# Mutating a minibinder against Rv0793

The target is the putative monooxygenase Rv0793 from Actinomycetes.

Target sequence: MTSPVAVIARFMPRPDARSALRALLDAMITPTRAEDGCRSYDLYESADGGELVLFERYRSRIALDEHRGSPHYLNYRAQVGELLTRPVAVTVLAPLDEASA

Starting binder: MTKEEAKELFKEAVEEFKKEGYEVFNVKEEELSDDELYLSFFASRPGDDDYVFVVLVWDNGELQVYIFYRDEDNDDEG

In silico complex, binder last:
């Protein structure tokens, strides 16, 4: 059973850590997109500039778990919390009607 | 420990899970550099939706072990 999964992750940086957070997230992009199970991994900024947002798509829950145990994820996780005003807000989504790929 | 010792421990861990009745799947062994290995597998009991994800990271002689459980608790990581 291999159902696709999507993730929205919202980051609220401390004012003095915006650049550090951006650099940390930038470092995640290429390695995550290289994962066999990653369909997309896209970084956005909210229109008001207050949040960074990742929209992630994986081929399965197993693929999401592999991402969360990857070397790049483990490194990111060790560093991200101290850059934020509150914990990363994560929503895991099951697609109901999603364009392919 | 040495790189070869880490690889041996990984193989032993996989075999131990199999001896305990687990189905082991998605086994990965990656040399990230001369001084870094990433080794992982999933394990589940037959007919069970639950599984564990075991990750071993060897970095310049030091081994770190991570165990992740599939359940409702894994929604807070980002």
């Amino acid at each position: 059973m291999t159902s696709p999964v999507a993730v929205i992750a919202r980051f609220m940086p401390r004012p003095d850590a915006r650049s550090a957070l951006r650099a940390l997230l930038d470092a995640m992009i290429t390695p995550t997109r290289a994962e066999d199970g990653c369909r997309s991994y896209d970084l956005y900024e909210s229109a008001d500039g207050g949040e960074l947002v990742l929209f992630e798509r994986y081929r399965s829950r197993i693929a999401l778990d592999e991402h969360r145990g990857s070397p790049h994820y483990l490194n990111y996780r060790a560093q991200v919390g101290e850059l934020l005003t509150r914990p990363v807000a994560v929503t895991v989504l099951a697609p109901l009607d999603e364009a392919s790929a | 420990m040495t790189k070869e010792e880490a690889k041996e421990l990984f193989k032993e861990a996989v075999e131990e899970f199999k001896k305990e009745g687990y189905e082991v799947f998605n086994v990965k062994e990656e040399e990230l550099s001369d001084d870094e290995l990433y080794l992982s597998f999933f394990a589940s009991r037959p007919g069970d939706d639950d599984y564990v994800f075991v990750v071993l990271v060897w970095d310049n002689g030091e081994l770190q072990v991570y165990i992740f459980y599939r359940d409702e608790d894994n929604d807070d990581e980002g």

Nothing here is measured: every structure and every effect on binding is a model's prediction.

## Step 1: N26S, F42M, V55M

In the binder, loop residue Asn26 hydrogen-bonds to target Glu66, strand residue Phe42 rests against target Ile62, Asp65 and Glu66, and Val55 grazes target Gly69. We need a binder at least as good as this parent sequence. Does the N26S, F42M, V55M variant qualify?

Prediction: No, it falls short. No reliable complex emerges, so contacts cannot identify the mutation responsible.

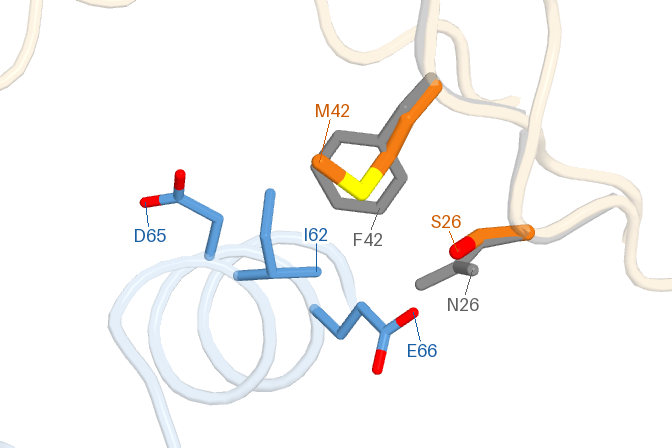
F42M and N26S, overlaid on the earlier pose, near target Ile62, Asp65 and Glu66 (old side chains gray, new orange, target blue). The close-ups each come from a single predicted structure, whose polar contacts are dashed; the text follows the consensus of the predictions, so the two can differ.

## Step 2: N26R, F53G, Y66E

Binder Asn26 bonds to target Glu66; on the strands, Phe53 covers target Asp65 and Glu66, and Tyr66 meets target Leu74. If we make N26R, F53G and Y66E, do we lose affinity?

Prediction: Yes, affinity falls, and the parent stays. The binder's placement is uncertain, but removing these rings plausibly costs packing surface.

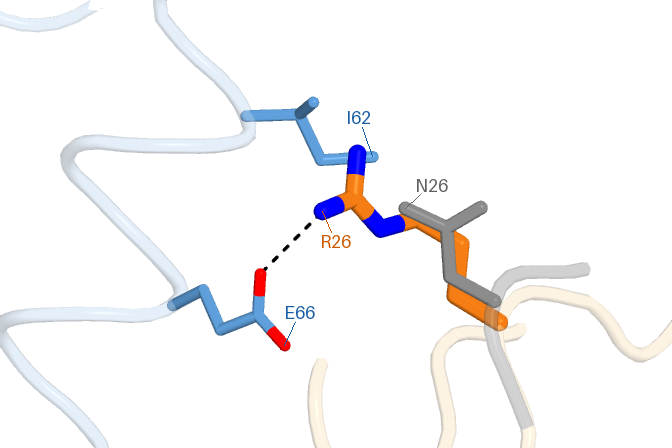
N26R beside target Ile62 and Glu66.

## Step 3: E77Y

Glu77, in the binder's tail, lies against target Arg77, forming a salt bridge, and makes a backbone hydrogen bond to target Tyr73. Does E77Y give a better, worse or equivalent binder?

Prediction: About equivalent, so Glu77 stays. Tyrosine keeps the backbone bond and packing, and its ring may offset the lost salt bridge.

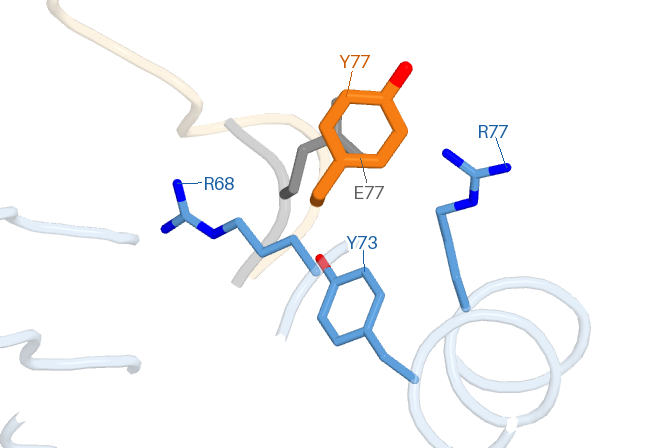
E77Y with target Arg68, Tyr73 and Arg77.

## Step 4: V57W

Val57, on the binder's fourth strand, scarcely reaches target Leu74. Would you expect V57W to help the binder engage?

Prediction: Yes, it should help. Trp57 lies against target Pro71 and Leu74, although binder Leu32 and Tyr51 lose some packing. The large indole probably spans a gap to this nonpolar helical patch that valine cannot. V57W joins the parent sequence.

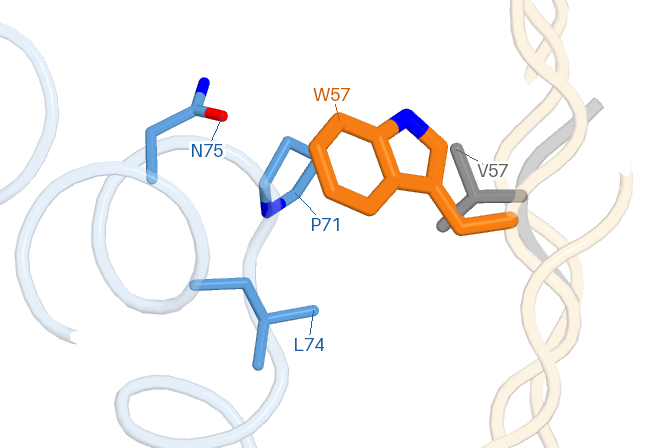
V57W with target Pro71, Leu74 and Asn75.

## Step 5: W57V, N60D, I67T

Binder Trp57 covers target Pro71 and Leu74, while binder Asn60 and Ile67 make no lasting contact. How do W57V, N60D and I67T change binding?

Prediction: They erode it, and are dropped. Val57 only skims target Leu74, and the other new residues remain off the interface. Given step 4, losing the indole is the likeliest cause.

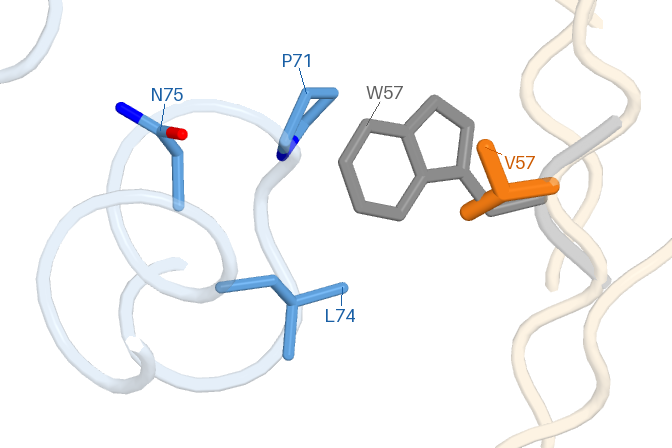
W57V with target Pro71, Leu74 and Asn75.

## Step 6: L32V, F53W, D73L

Binder Leu32 brushes target Pro71, Phe53 covers target Asp65 and Glu66, and loop residue Asp73 pairs with target Arg61. Would L32V, F53W and D73L disrupt binding?

Prediction: Yes, severely, so the parent stands. Crowding at position 53 or the lost charge could be responsible, but there is no trustworthy bound structure to check.

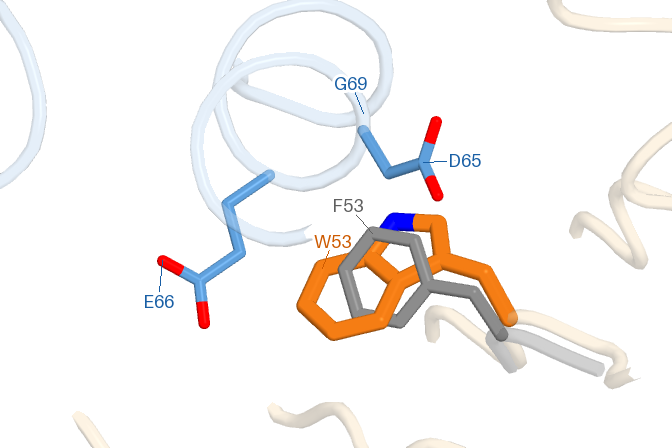
F53W near target Asp65, Glu66 and Gly69.

## Step 7: E36H, Y51R, N74S

Binder loop residue Tyr51 leans on target Ile62 and hydrogen-bonds to target Asp65. Binder Glu36 and Asn74 graze target Pro71 and Val92, respectively. Does the E36H, Y51R, N74S variant at least match the parent sequence?

Prediction: No, it falls far short and is discarded. With no dependable pose, the contacts leave this unexplained.

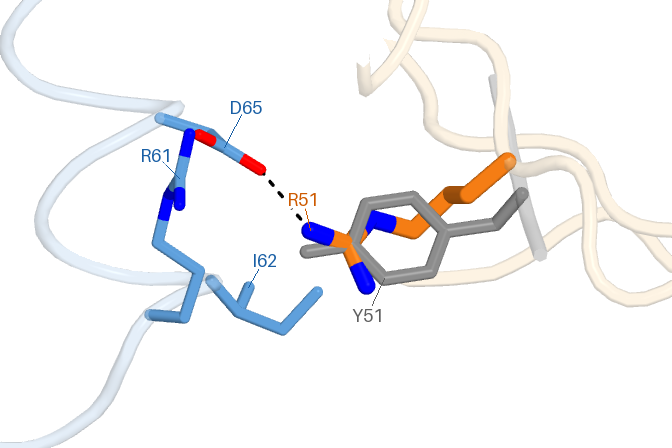
Y51R near target Arg61, Ile62 and Asp65.

## Step 8: D76Y

Asp76, in the binder's tail, hardly meets target Val90. If we make D76Y, do we lose affinity?

Prediction: No, affinity is roughly kept. The ring only brushes target Tyr73 and Arg77, apparently finding no snug site, and binder Arg70 nears the like-charged target Arg61. Asp76 stays.

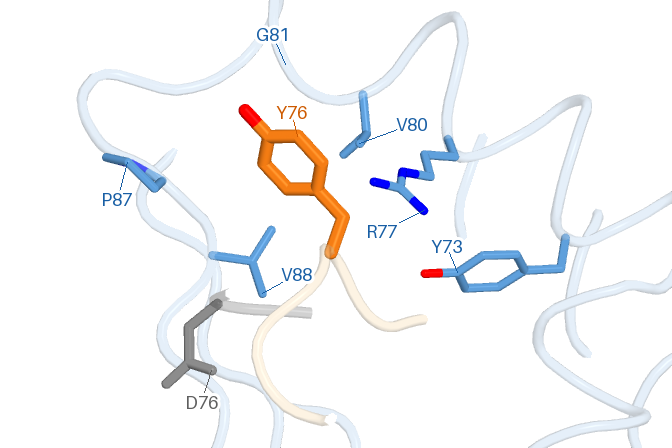
D76Y near target Tyr73, Arg77 and Val88, with the old binder overlaid on the new pose.

## Step 9: N26R, Y38H, E72D

Binder Asn26 now only skims target Ile62 and Glu66. Strand residue Tyr38 lies across target Gly69, Ser70 and Pro71, hydrogen-bonding to that glycine's backbone; binder Asp-rich loop residue Glu72 has no steady partner. With N26R, Y38H and E72D, is the binder better, worse or equivalent?

Prediction: Better, and all three enter the parent sequence. Arg26 lies along target Ile62 and forms a salt bridge with target Glu66. His38 keeps the hydrogen bond and the proline contact, while Asp72 stays free. Arginine's reach and charge offer a likely explanation, though no variant isolates it.

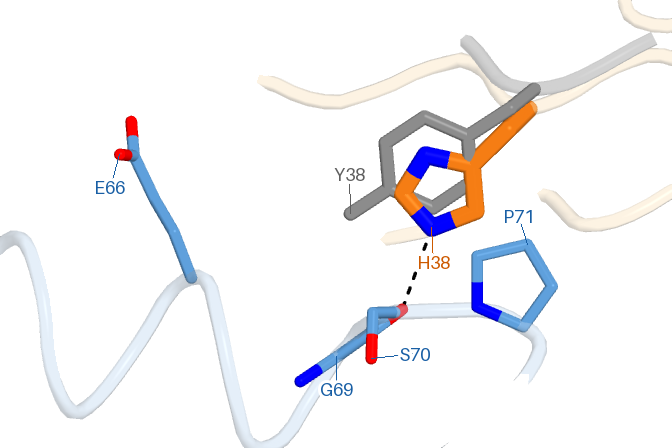
Y38H with target Glu66, Gly69, Ser70 and Pro71.

## Step 10: F53Y, D76Y, E77Y

Binder Phe53 covers target Asp65 and Glu66. In this parent, Asp76 and Glu77 make only glancing contacts around target Tyr73 and Arg77. Would you expect F53Y, D76Y and E77Y to help?

Prediction: Yes, they should help, and all are carried forward. Tyr53 keeps the old packing. Binder Tyr76 settles among target Val7, Leu64, Arg68, Tyr73 and Val90, hydrogen-bonding to target Glu56 and His67. Binder Tyr77 contacts target Arg77, Val80, Leu84, Pro87 and Val88, with backbone bonds to target Tyr73 and Tyr76.

Neither tail tyrosine helped alone in earlier parents, so they may reseat the tail together, though Tyr53 or the intervening mutations could contribute.

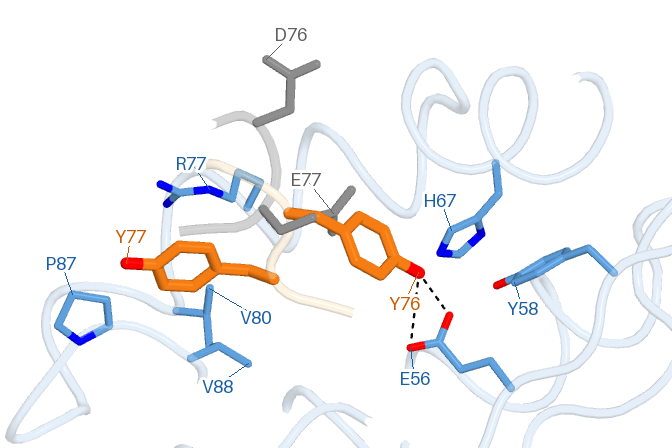
E77Y and D76Y near target Glu56, His67, Arg77 and Val88, with the old binder overlaid on the new pose.

## Step 11: D75L

Binder tail residue Asp75 forms a salt bridge with target Arg77. Briefly, what does D75L do to binding?

Prediction: It erodes binding, so Asp75 stays. Leucine merely grazes target Tyr73 and Arg77, and binder Tyr77 loses target Leu84 and Pro87. The charge pair probably helps position the tail.

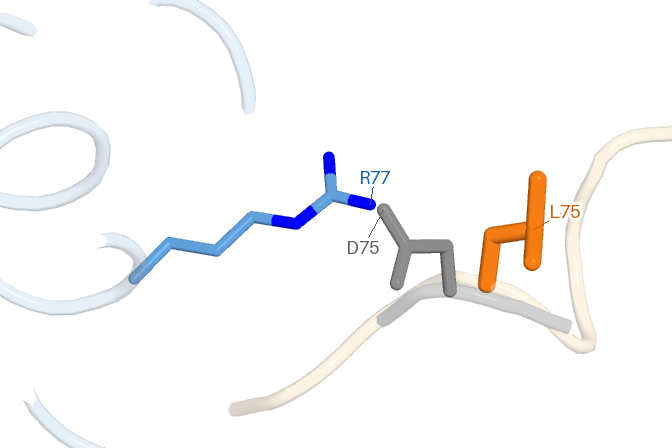
D75L beside target Arg77.

## Step 12: W57Y, E62I, Y77E

Binder Trp57 now covers target Pro71, Leu74 and Asn75; binder Glu62 is off the interface, and Tyr77 occupies the patch around target Val80. Would W57Y, E62I and Y77E disrupt binding?

Prediction: Yes, greatly, and none is kept. Tyr57 retains only target Pro71. Glu77 gains a salt bridge to target Arg77 but gives up target Val80, Leu84 and Pro87. Thinner packing at both sites likely outweighs the added charge pair.

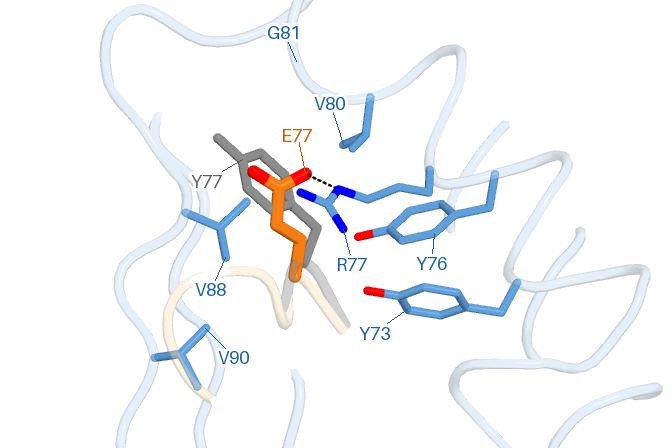
Y77E with target Tyr73, Arg77, Val80 and Val88.

## Step 13: Y51W, Y66F, D73E

Binder Tyr51 engages target Ile62 and Asp65, Tyr66 meets target Leu74, and Asp73 pairs with target Arg61 while touching target Val92. Is the Y51W, Y66F, D73E variant at least as good as the parent sequence?

Prediction: No, it falls short and is set aside. Trp51 adds contact with target Met1 and Arg61, and Phe66 preserves its packing. However, Glu73 loses the salt bridge and both tail tyrosines lose contacts, so a disturbed tail may be the cost.

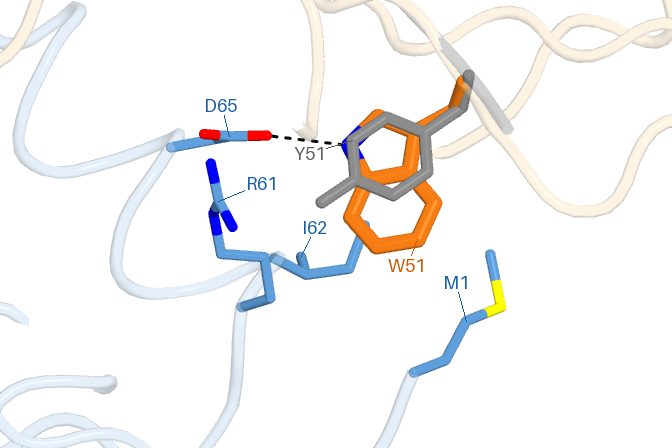
Y51W with target Met1, Arg61, Ile62 and Asp65.

## Step 14: Y51I

Binder Tyr51 rests on target Ile62 and hydrogen-bonds to target Asp65. If we make Y51I, do we lose affinity?

Prediction: No, affinity is about the same. Ile51 has no lasting contact, but binder Arg70 forms a salt bridge with target Asp65, perhaps compensating despite lying against the positive target Arg61. The parent keeps Tyr51.

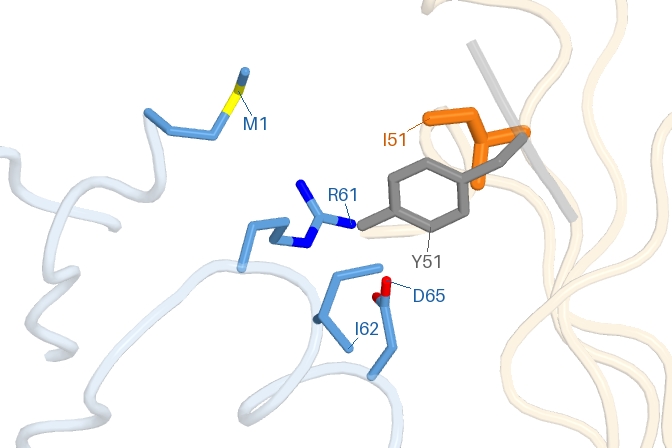
Y51I with target Met1, Arg61, Ile62 and Asp65.

## Step 15: F25M, Y76H, G78Y

Binder strand residue Phe25 touches target Met1 and Ile62. Binder Tyr76 fills the site by target Glu56, and terminal Gly78 makes backbone bonds to target Tyr41 and His67. Do F25M, Y76H and G78Y make a better, worse or equivalent binder?

Prediction: A far worse one, so the parent stays. Met25 and His76 lose steady contact, while Tyr78 shifts to target Tyr73, Arg77 and Val90. The tail seems unseated, though the blame cannot be divided.

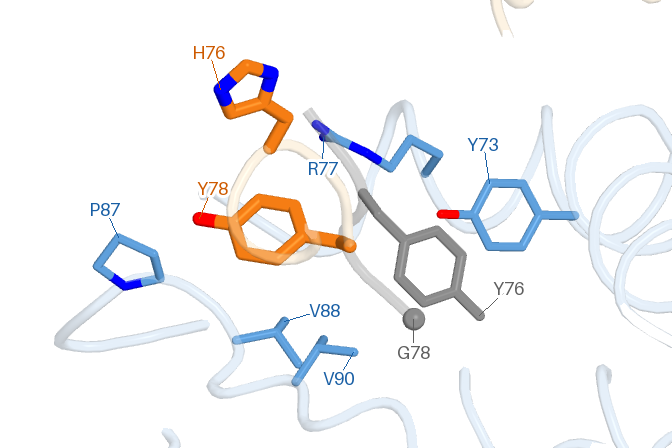
G78Y and Y76H near target Tyr73, Arg77 and Val90, with the old binder overlaid on the new pose.

## Step 16: Y77E

Binder Tyr77 lies against target Arg77, Val80, Leu84, Pro87 and Val88. Would you expect Y77E alone to help?

Prediction: No, it should hinder engagement, so Tyr77 stays. Glutamate keeps the backbone bonds and pairs with target Arg77, but loses target Val80, Leu84 and Pro87. The two residues tied in step 3, suggesting that the ring pays only when it reaches this nonpolar patch.

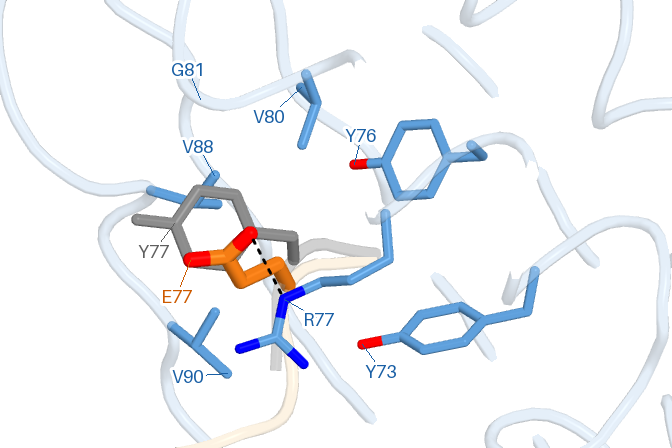
Y77E beside target Arg77, Val80 and Val88.

## Step 17: F42Y, Y66V, D71Y

Binder Phe42 covers target Ile62, Asp65 and Glu66, Tyr66 meets target Leu74, and loop residue Asp71 pairs with target Arg61. In short, how do F42Y, Y66V and D71Y change binding?

Prediction: They erode it sharply, and are dropped. Tyr42 trades its packing for a hydrogen bond to target Glu66, which loses its salt bridges to binder Arg26 and Lys28. Val66 and Tyr71 scarcely reach the old partners. The hydroxyl may upset the charge network, but any of these losses could matter.

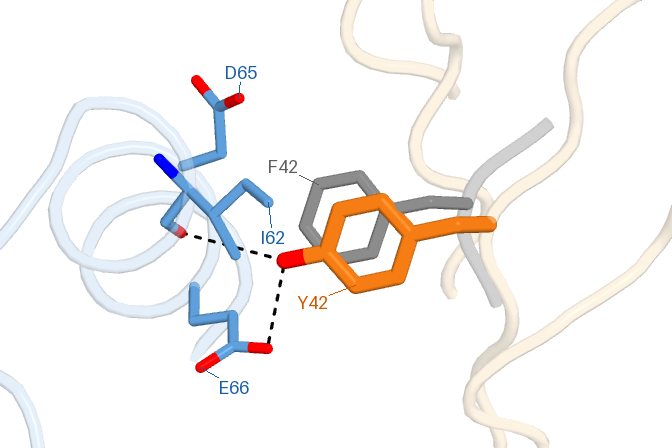
F42Y with target Ile62, Asp65 and Glu66.

## Step 18: Y51F, D72N, Y77E

Binder Tyr51 hydrogen-bonds to target Asp65, Asp72 has a backbone bond to target Arg68, and Tyr77 covers the patch around target Val80. Would Y51F, D72N and Y77E disrupt binding?

Prediction: Yes, severely, and the parent stands. Phe51 touches only target Ile62, Asn72 disengages, and Glu77 again sheds packing. The drop exceeds that of Y77E alone, suggesting that Y51F, D72N or both add harm.

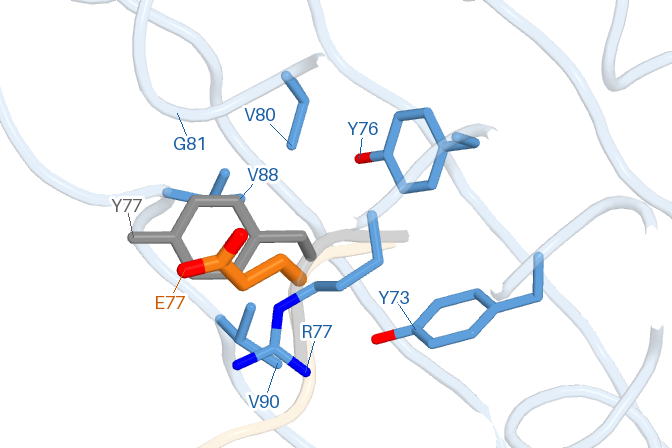
Y77E near target Tyr73, Tyr76, Arg77 and Val80.

## Step 19: G78N

Binder Gly78 bonds through its backbone to target Tyr41 and His67. We need to match or beat the parent sequence. Does G78N clear that bar?

Prediction: No, it falls short, so glycine stays. Asn78 loses those bonds and only brushes target Arg77, while binder Phe68 and Asp72 release target Arg68. There is probably little room for a side chain where the glycine sits.

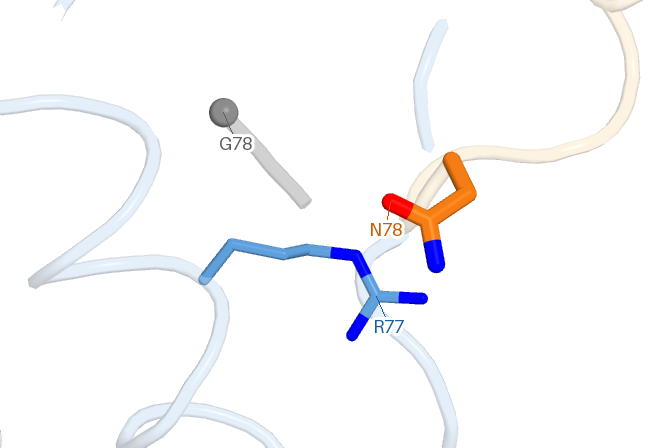
G78N near target Arg77, with the old binder overlaid on the new pose.

## What this target wants from a binder

The best design comes from step 10 and carries N26R, Y38H, F53Y, V57W, E72D, D76Y and E77Y. It is predicted to bind far better than the start, with a confidently modelled interface.

Final binder: MTKEEAKELFKEAVEEFKKEGYEVFRVKEEELSDDELHLSFFASRPGDDDYVYVVLWWDNGELQVYIFYRDDDNDYYG

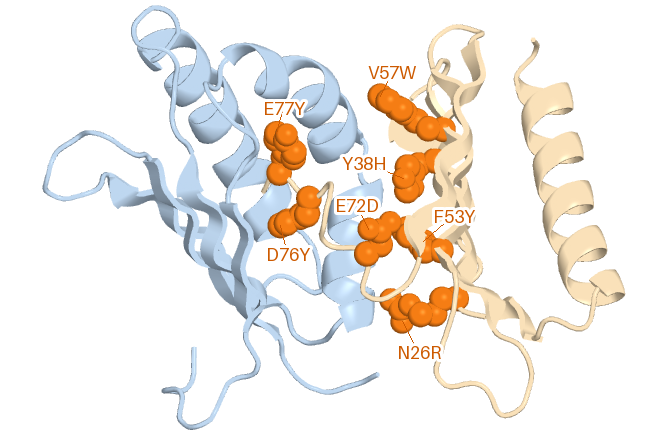
The final complex, with the target pale blue, the binder pale orange and side chains that differ from the start as orange spheres.

The predictions favor aromatic side chains on the binder's sheet, facing the target's helices. Trp57, over target Pro71 and Leu74, has the clearest support; Phe42, Tyr53 and Tyr66 also supply packing, but were changed only in combinations. Complementary charges surround them: binder Arg26 and Lys28 for target Glu66, binder Asp71 and Asp73 for target Arg61, and binder Asp75 for target Arg77.

In the binder's tail, the predictions favor Tyr76 and Tyr77 together, the first hydrogen-bonding to target Glu56 and His67 and the second covering the nonpolar patch around target Val80, followed by a small Gly78. Binder position 51 is less demanding, tolerating isoleucine.

They argue against shrinking binder Trp57, replacing Asp75 with a hydrophobic residue, exchanging a seated Tyr77 for a salt bridge, or adding a side chain at position 78.